Computed interface changes in a two-helix minibinder against the Francisella copper chaperone PCu(A)C

The binder covers a mostly nonpolar face of the target, built from strands that carry A69, A70, Y71, I130, P131, V132, M133 and I135, with G139, T141 and T145 nearby. Charged and polar groups fringe this face: K121 and Q122 in one loop, E137 and D138 in another, and K129 at a strand end. The target is the copper chaperone PCu(A)C from Francisella, and the sequence shown may be one domain of it. Structures and binding effects alike are computed here, and none has been measured.

Target sequence: MKKIILSITTILAIVSFGFSNTQNTKNQCNIESCELSITHAEVKETNSNNTAIKMHIKNSGDKTVDIIAAYSPIDRQTQLHHFVTIGNKRVMKQIKTIEIYPHNSVDLSYQELHVMLIGLKQKITKGQKIPVMLILEDGSTLSTTAIVD

The starting binder has 78 residues. Helix 1 and helix 2 both lie on the target, joined by a loop that also touches it. Each design below changes the incumbent, the best-ranked design so far.

Starting binder sequence: NKKKEKKIQRGIKRMKRFIKSYKELMKDPDTGFTPEEKKEFKKDFAKFVLKRFKKRYKKNPKLLKLLKKIAKAFLKED

Backbone model:
Amino acid sequence: MKKIILSITTILAIVSFGFSNTQNTKNQCNIESCELSITHAEVKETNSNNTAIKMHIKNSGDKTVDIIAAYSPIDRQTQLHHFVTIGNKRVMKQIKTIEIYPHNSVDLSYQELHVMLIGLKQKITKGQKIPVMLILEDGSTLSTTAIVD
Amino acid sequence: NKKKEKKIQRGIKRMKRFIKSYKELMKDPDTGFTPEEKKEFKKDFAKFVLKRFKKRYKKNPKLLKLLKKIAKAFLKED
């Protein structure tokens, strides 16, 4: 009876290895977070309590993907921000979502859309790798490491 | 009923996905975080997730109670 259990475990491991080997790095994942890719993730070095993340996000899928939140352990409150025009003034506001249309890209930067890290818990230094998690409307997540620059 | 149970199961699945994502996020040794810092970040992440779920599921106290239990179990893992 134990030999039969060990054989079943071995078969499952072989299937997992072969399946993983075939589809590991391409946009062939079956959840929304795998339709997105992040490049050039950077955190602005600062001596203040707040900073921001720049990143490029591409949607390779056939559906709009909504980013509804972001998280990093390095700060007390991570927010999505954009600029809006009220009258003749540009005002920075927290936004609820960032929409990325099918086969399109978004640049997060200081001038338009960005991820704000509010209340840094510790000093950050150039070259340090900061974990960042994006949270999508379907409840899936996409994580990357942003380099302090 | 059947629709409400599906919403509860979907919410539980989302919570477990957040926990899995946190574990993947924090396993990279290149971040340089100490074990003590990771323990504090684990607590902060649980608060972050529960705050979001309180907003999302404010009309479903049964689900919120279950999600709090999952968060407590997560915090007790070593």

The first design carries E to L at position 37, in helix 2. It is predicted to bind much more weakly, so the incumbent stays. Binder E37 hydrogen-bonds to target Q122, whereas L37 scarcely reaches it, and binder T31 also loses its contact with target P131. A likely reason is that leucine cannot replace the polar partner that Q122 had.

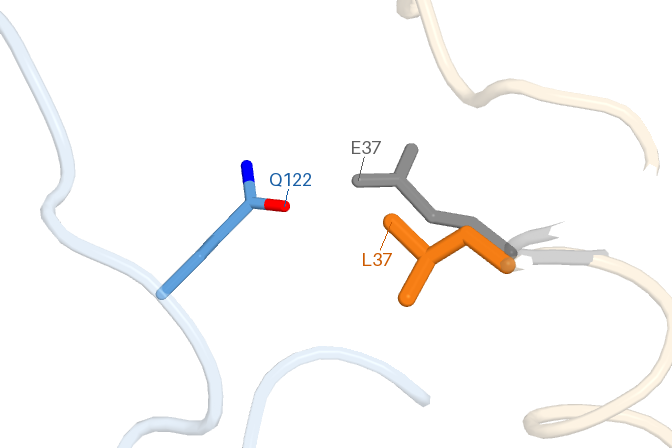
E37L beside target Q122, with the old side chain in gray, the new one in orange and the target's residues in blue. The close-ups each come from a single predicted structure, whose polar contacts are dashed; the description keeps to bonds found in a majority of the models.

The next design has F to H at position 45, in helix 2. It is strongly disfavored by the calculation and is dropped. F45 packs against target Y71 and M133, while H45 makes only a faint contact with M133. The whole predicted pose also shifts, so the loss is not purely local, but a smaller, more polar ring probably fills this nonpolar spot less well.

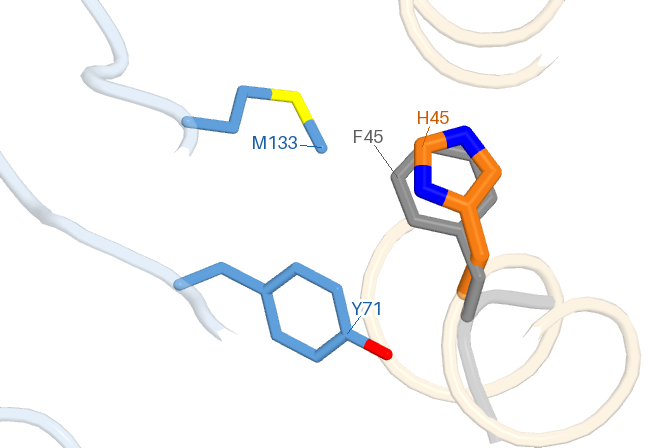
F45H near target Y71 and M133, with the old binder laid onto the new pose.

Position 45 changes again, this time F to N. The design is far inferior by the score, and the incumbent is kept. N45 gains a hydrogen bond to target Y71 and still packs against it, but contact with M133 disappears. The new hydrogen bond apparently does not make up for the lost nonpolar bulk.

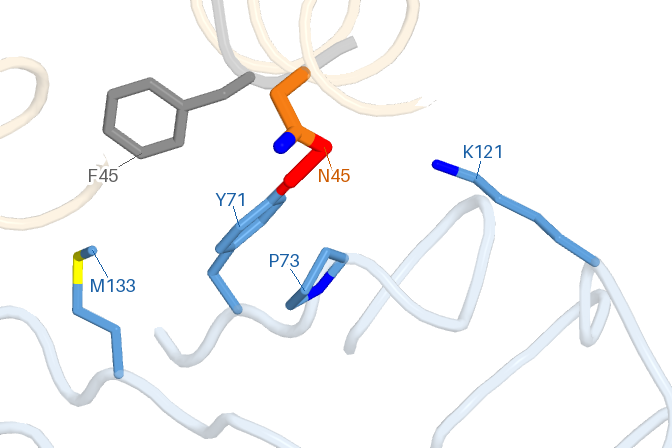
F45N near target Y71, P73, K121 and M133.

Two mutations in helix 2 come together next: F to M at position 41 and F to R at position 45. The predicted effect is strongly negative, and neither is carried forward. In the incumbent, F41 packs on target P73 and K121, and F45 on Y71 and M133. The model finds no placement it trusts for the variant, so its new contacts cannot be read. Placing a positive charge at 45 is a plausible problem, though the pair cannot be separated.

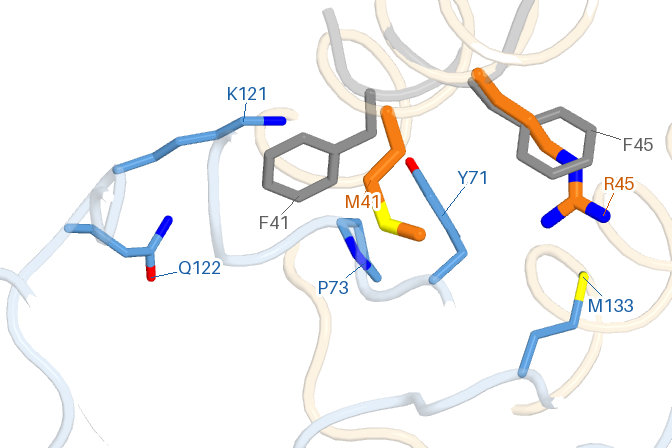
F41M and F45R near target Y71, P73, K121, Q122 and M133, with the variant laid onto the earlier design's pose.

In helix 1, the next mutation is S to A at position 21. This design is predicted to bind more tightly and becomes the incumbent. S21 packs on target M133 and T141 and hydrogen-bonds to T141; A21 keeps only the packing on T141. The contact list therefore does not explain the gain. One possibility is that a small nonpolar side chain suits this covered spot better than a hydroxyl.

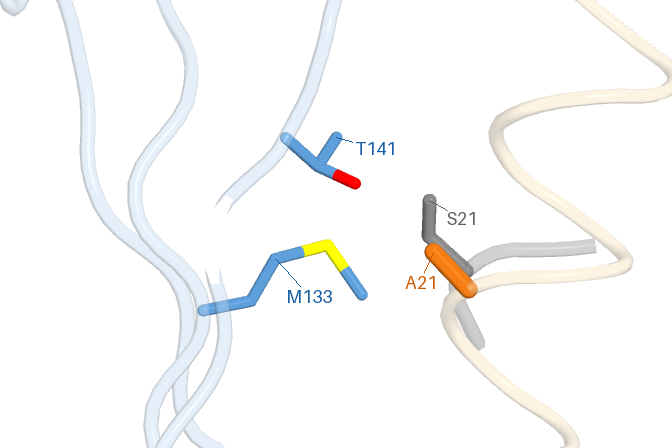
S21A near target M133 and T141.

Now L becomes Y at position 25, also in helix 1. The calculation disfavors the design heavily, and the incumbent stands. L25 packs on target P131, V132 and M133. Y25 keeps P131 and adds packing and a hydrogen bond to T145, but gives up V132 and M133, while neighboring M26 loses P73 and P131. The larger ring may simply be too bulky for this place.

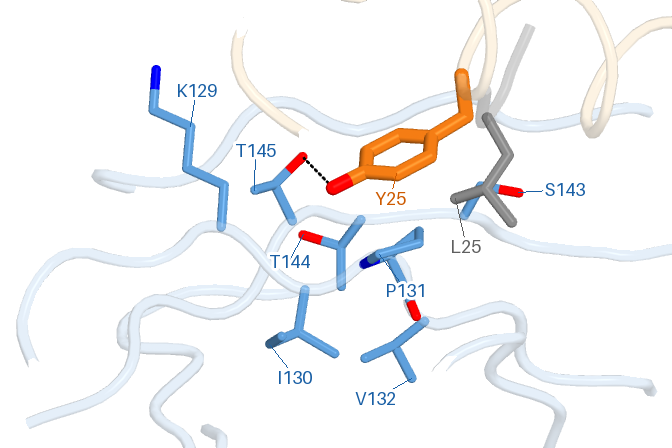
L25Y near target K129, I130, P131, V132, S143, T144 and T145.

Position 37 returns with E to I. By the score the design is far inferior, and it is set aside. As with leucine, the hydrogen bond to target Q122 is gone and only a marginal contact remains. Binder T31 loses P131, and binder D44 loses a hydrogen bond to Y71. Another nonpolar side chain again seems a poor match for a polar partner.

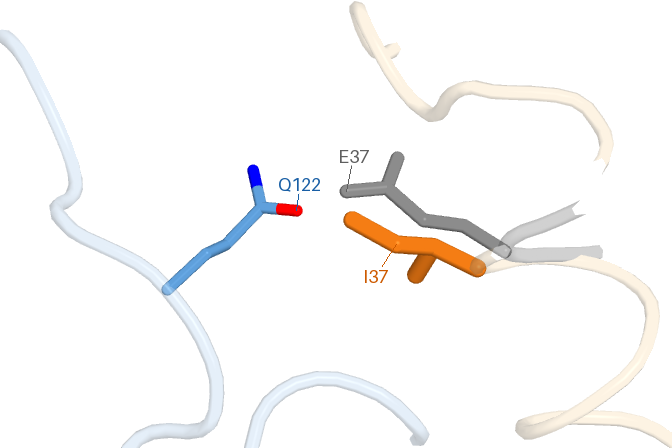
E37I beside target Q122.

At position 14, in helix 1, R changes to F. The predicted effect is negative, and the incumbent remains. R14 packs on target G139; F14 packs on both G139 and D138, so local contact does not shrink. The loss of a positive charge close to acidic D138 may matter, and D44 elsewhere loses its hydrogen bond to Y71.

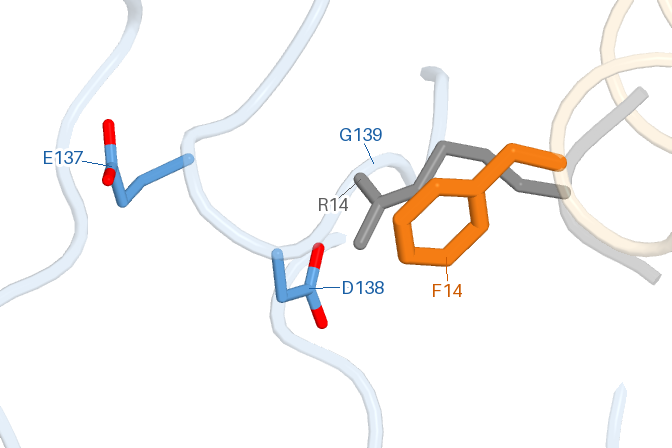
R14F near target E137, D138 and G139.

The next mutation is L to D at position 25. The design is predicted to bind far more weakly and is not kept. L25 packs on target P131, V132 and M133, and for D25 the model offers no reliable pose to compare. A negative charge is likely to be unwelcome among these nonpolar side chains.

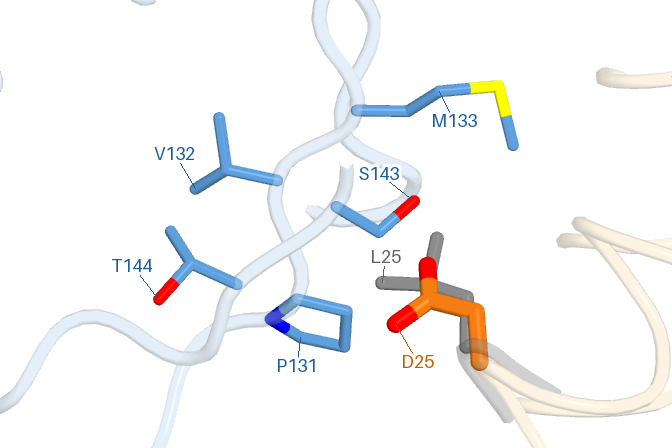
L25D near target P131, V132, M133, S143 and T144, with the variant laid onto the earlier design's pose.

Another pair follows: Y to H at position 22, in helix 1, and D to E at position 30, in the loop. Together they are strongly disfavored by the calculation, leaving the incumbent in place. Y22 lightly touches target Y71 and M133, and H22 only M133. E30 still packs on K129 and forms a salt bridge with it, so that contact looks intact. M26 loses P131 and D44 loses its hydrogen bond to Y71. The contacts do not show which mutation does the harm.

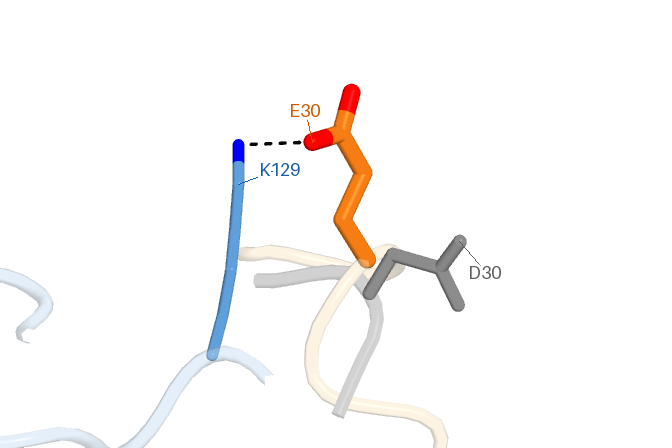
D30E beside target K129.

Next come F to H at position 33, in the loop, and D to N at position 44, in helix 2. The design is far inferior by the score, and the incumbent is unchanged. F33 packs on target I74 and P131, while D44 forms a salt bridge with K121 and a hydrogen bond to Y71. No trustworthy pose is available for the variant. Losing nonpolar bulk at 33 and negative charge at 44 could each contribute, but their shares are unknown.

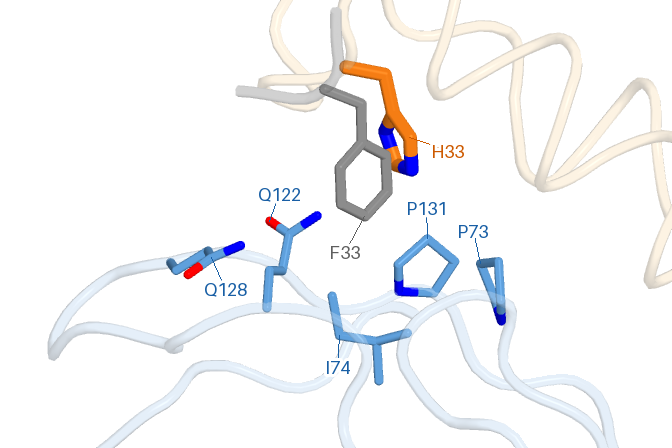
F33H near target P73, I74, Q122, Q128 and P131, with the variant laid onto the earlier design's pose.

At position 52, in helix 2, R is replaced by L. The predicted effect is positive, and this design is the new incumbent. R52 only grazes target I68, A69 and I135, whereas L52 packs firmly on A69 and I135. A nonpolar side chain probably suits these nonpolar neighbors better than a charged one. F18 also gains G139 and A21 gains M133, although D44 loses its hydrogen bond to Y71.

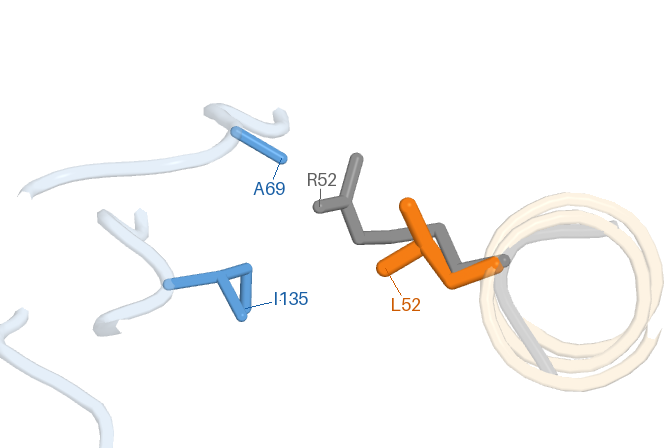
R52L near target A69 and I135, with the old binder laid onto the new pose.

Two mutations to tyrosine are made together: F to Y at position 18, in helix 1, and T to Y at position 31, in the loop. The pair is favored by the calculation and is carried forward. Y18 keeps target G139 and T141 but loses I135. Y31 expands a single contact with P131 into packing on K129, I130, P131 and T145, plus a hydrogen bond to T145. That broader contact may account for the gain, but neither mutation is tested alone.

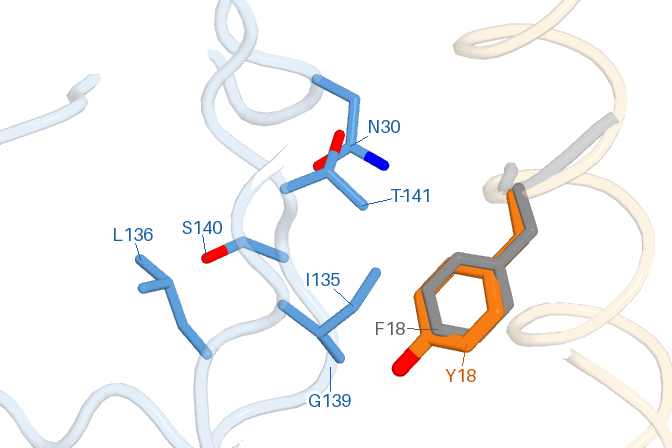
F18Y near target N30, I135, L136, G139, S140 and T141.

Position 25 is now changed from L to V. The score hardly moves, so the incumbent is retained. L25 packs on target P131, M133 and S143, and its backbone hydrogen-bonds to Q28; V25 keeps only P131. M26 also loses P73 and P131. The even score is not explained by so many lost contacts, though valine does preserve the nonpolar character here.

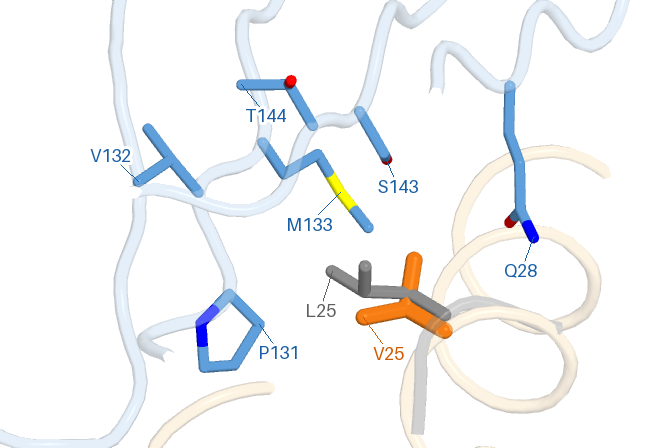
L25V near target Q28, P131, V132, M133, S143 and T144.

Further along helix 1, E becomes D at position 24. The predicted effect is close to nil, and the incumbent stays. E24 is at the margin of the interface, with slight contact to target Q28, and D24 touches it just as lightly. The charge is the same and little contact is at stake.

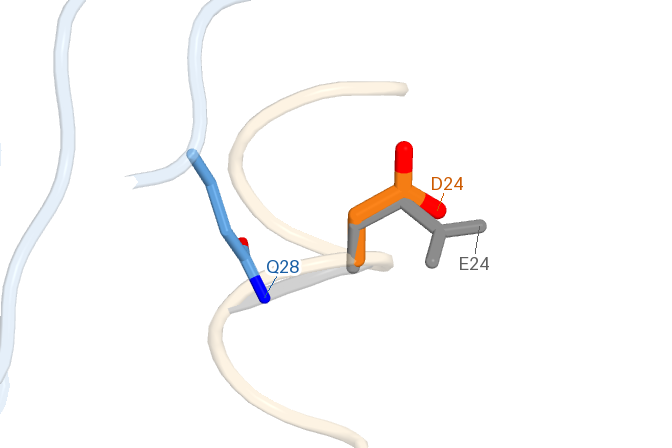
E24D beside target Q28.

In helix 2, F is changed to N at position 48. This design is predicted to bind more weakly and is not adopted. F48 packs on target A69, A70, Y71 and I135, while N48 holds only Y71. A small polar side chain presumably cannot cover this nonpolar patch as the phenylalanine does.

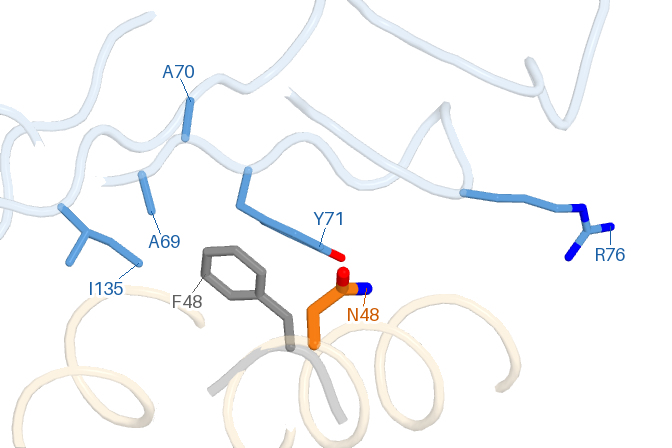
F48N near target A69, A70, Y71, R76 and I135.

The last design combines E to S at position 24 with F to Y at position 45. It scores level with the incumbent, which is therefore kept. S24 touches target Q28 as faintly as E24 does, and Y45 still packs on Y71 and M133. Tyrosine keeps the large ring, which may be why this pair is tolerated. Other contacts shift in both directions: A21 gains M133, while M26 loses P131.

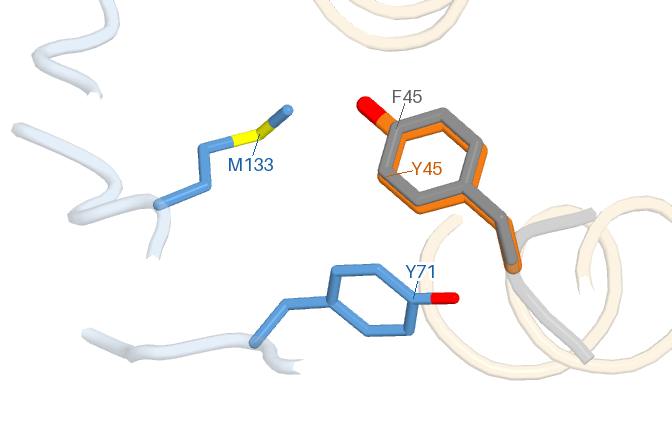
F45Y near target Y71 and M133.

The overall best is thus the design carrying S21A, R52L, F18Y and T31Y. It is predicted to bind far more tightly than the starting binder, with a confidently modelled interface.

Final binder sequence: NKKKEKKIQRGIKRMKRYIKAYKELMKDPDYGFTPEEKKEFKKDFAKFVLKLFKKRYKKNPKLLKLLKKIAKAFLKED

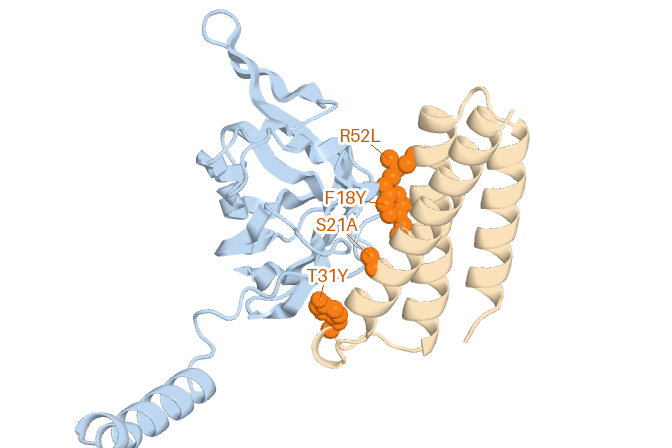
The whole final complex, with the target in pale blue, the binder in pale orange and the side chains that differ from the start as orange spheres.

For this target, the predictions favor a nonpolar core with polar contacts around it. Position 45 needs a large ring against target Y71 and M133: histidine and asparagine score far worse, arginine fails alongside F41M, and tyrosine is tolerated alongside E24S. Position 48 favors phenylalanine over asparagine, and position 52 favors leucine over arginine, both facing A69 and I135. Position 25 wants a mid-sized nonpolar side chain, since leucine and valine score alike while tyrosine and aspartate do badly. Alanine is preferred to serine at 21.

Around that core, E37 is favored over leucine and isoleucine opposite Q122, and R14 over phenylalanine near D138. Tyrosine at 31 offers broad contact with K129, I130, P131 and T145, but its benefit is known only together with Y18. The modelled salt bridges from D30 to K129, D44 to K121 and R56 to E137 match charges sensibly, yet no design isolates their value. What to avoid is clearest in the core: charged or small polar side chains facing Y71, M133 and I135. At the rim, the thing to avoid is a nonpolar replacement for E37.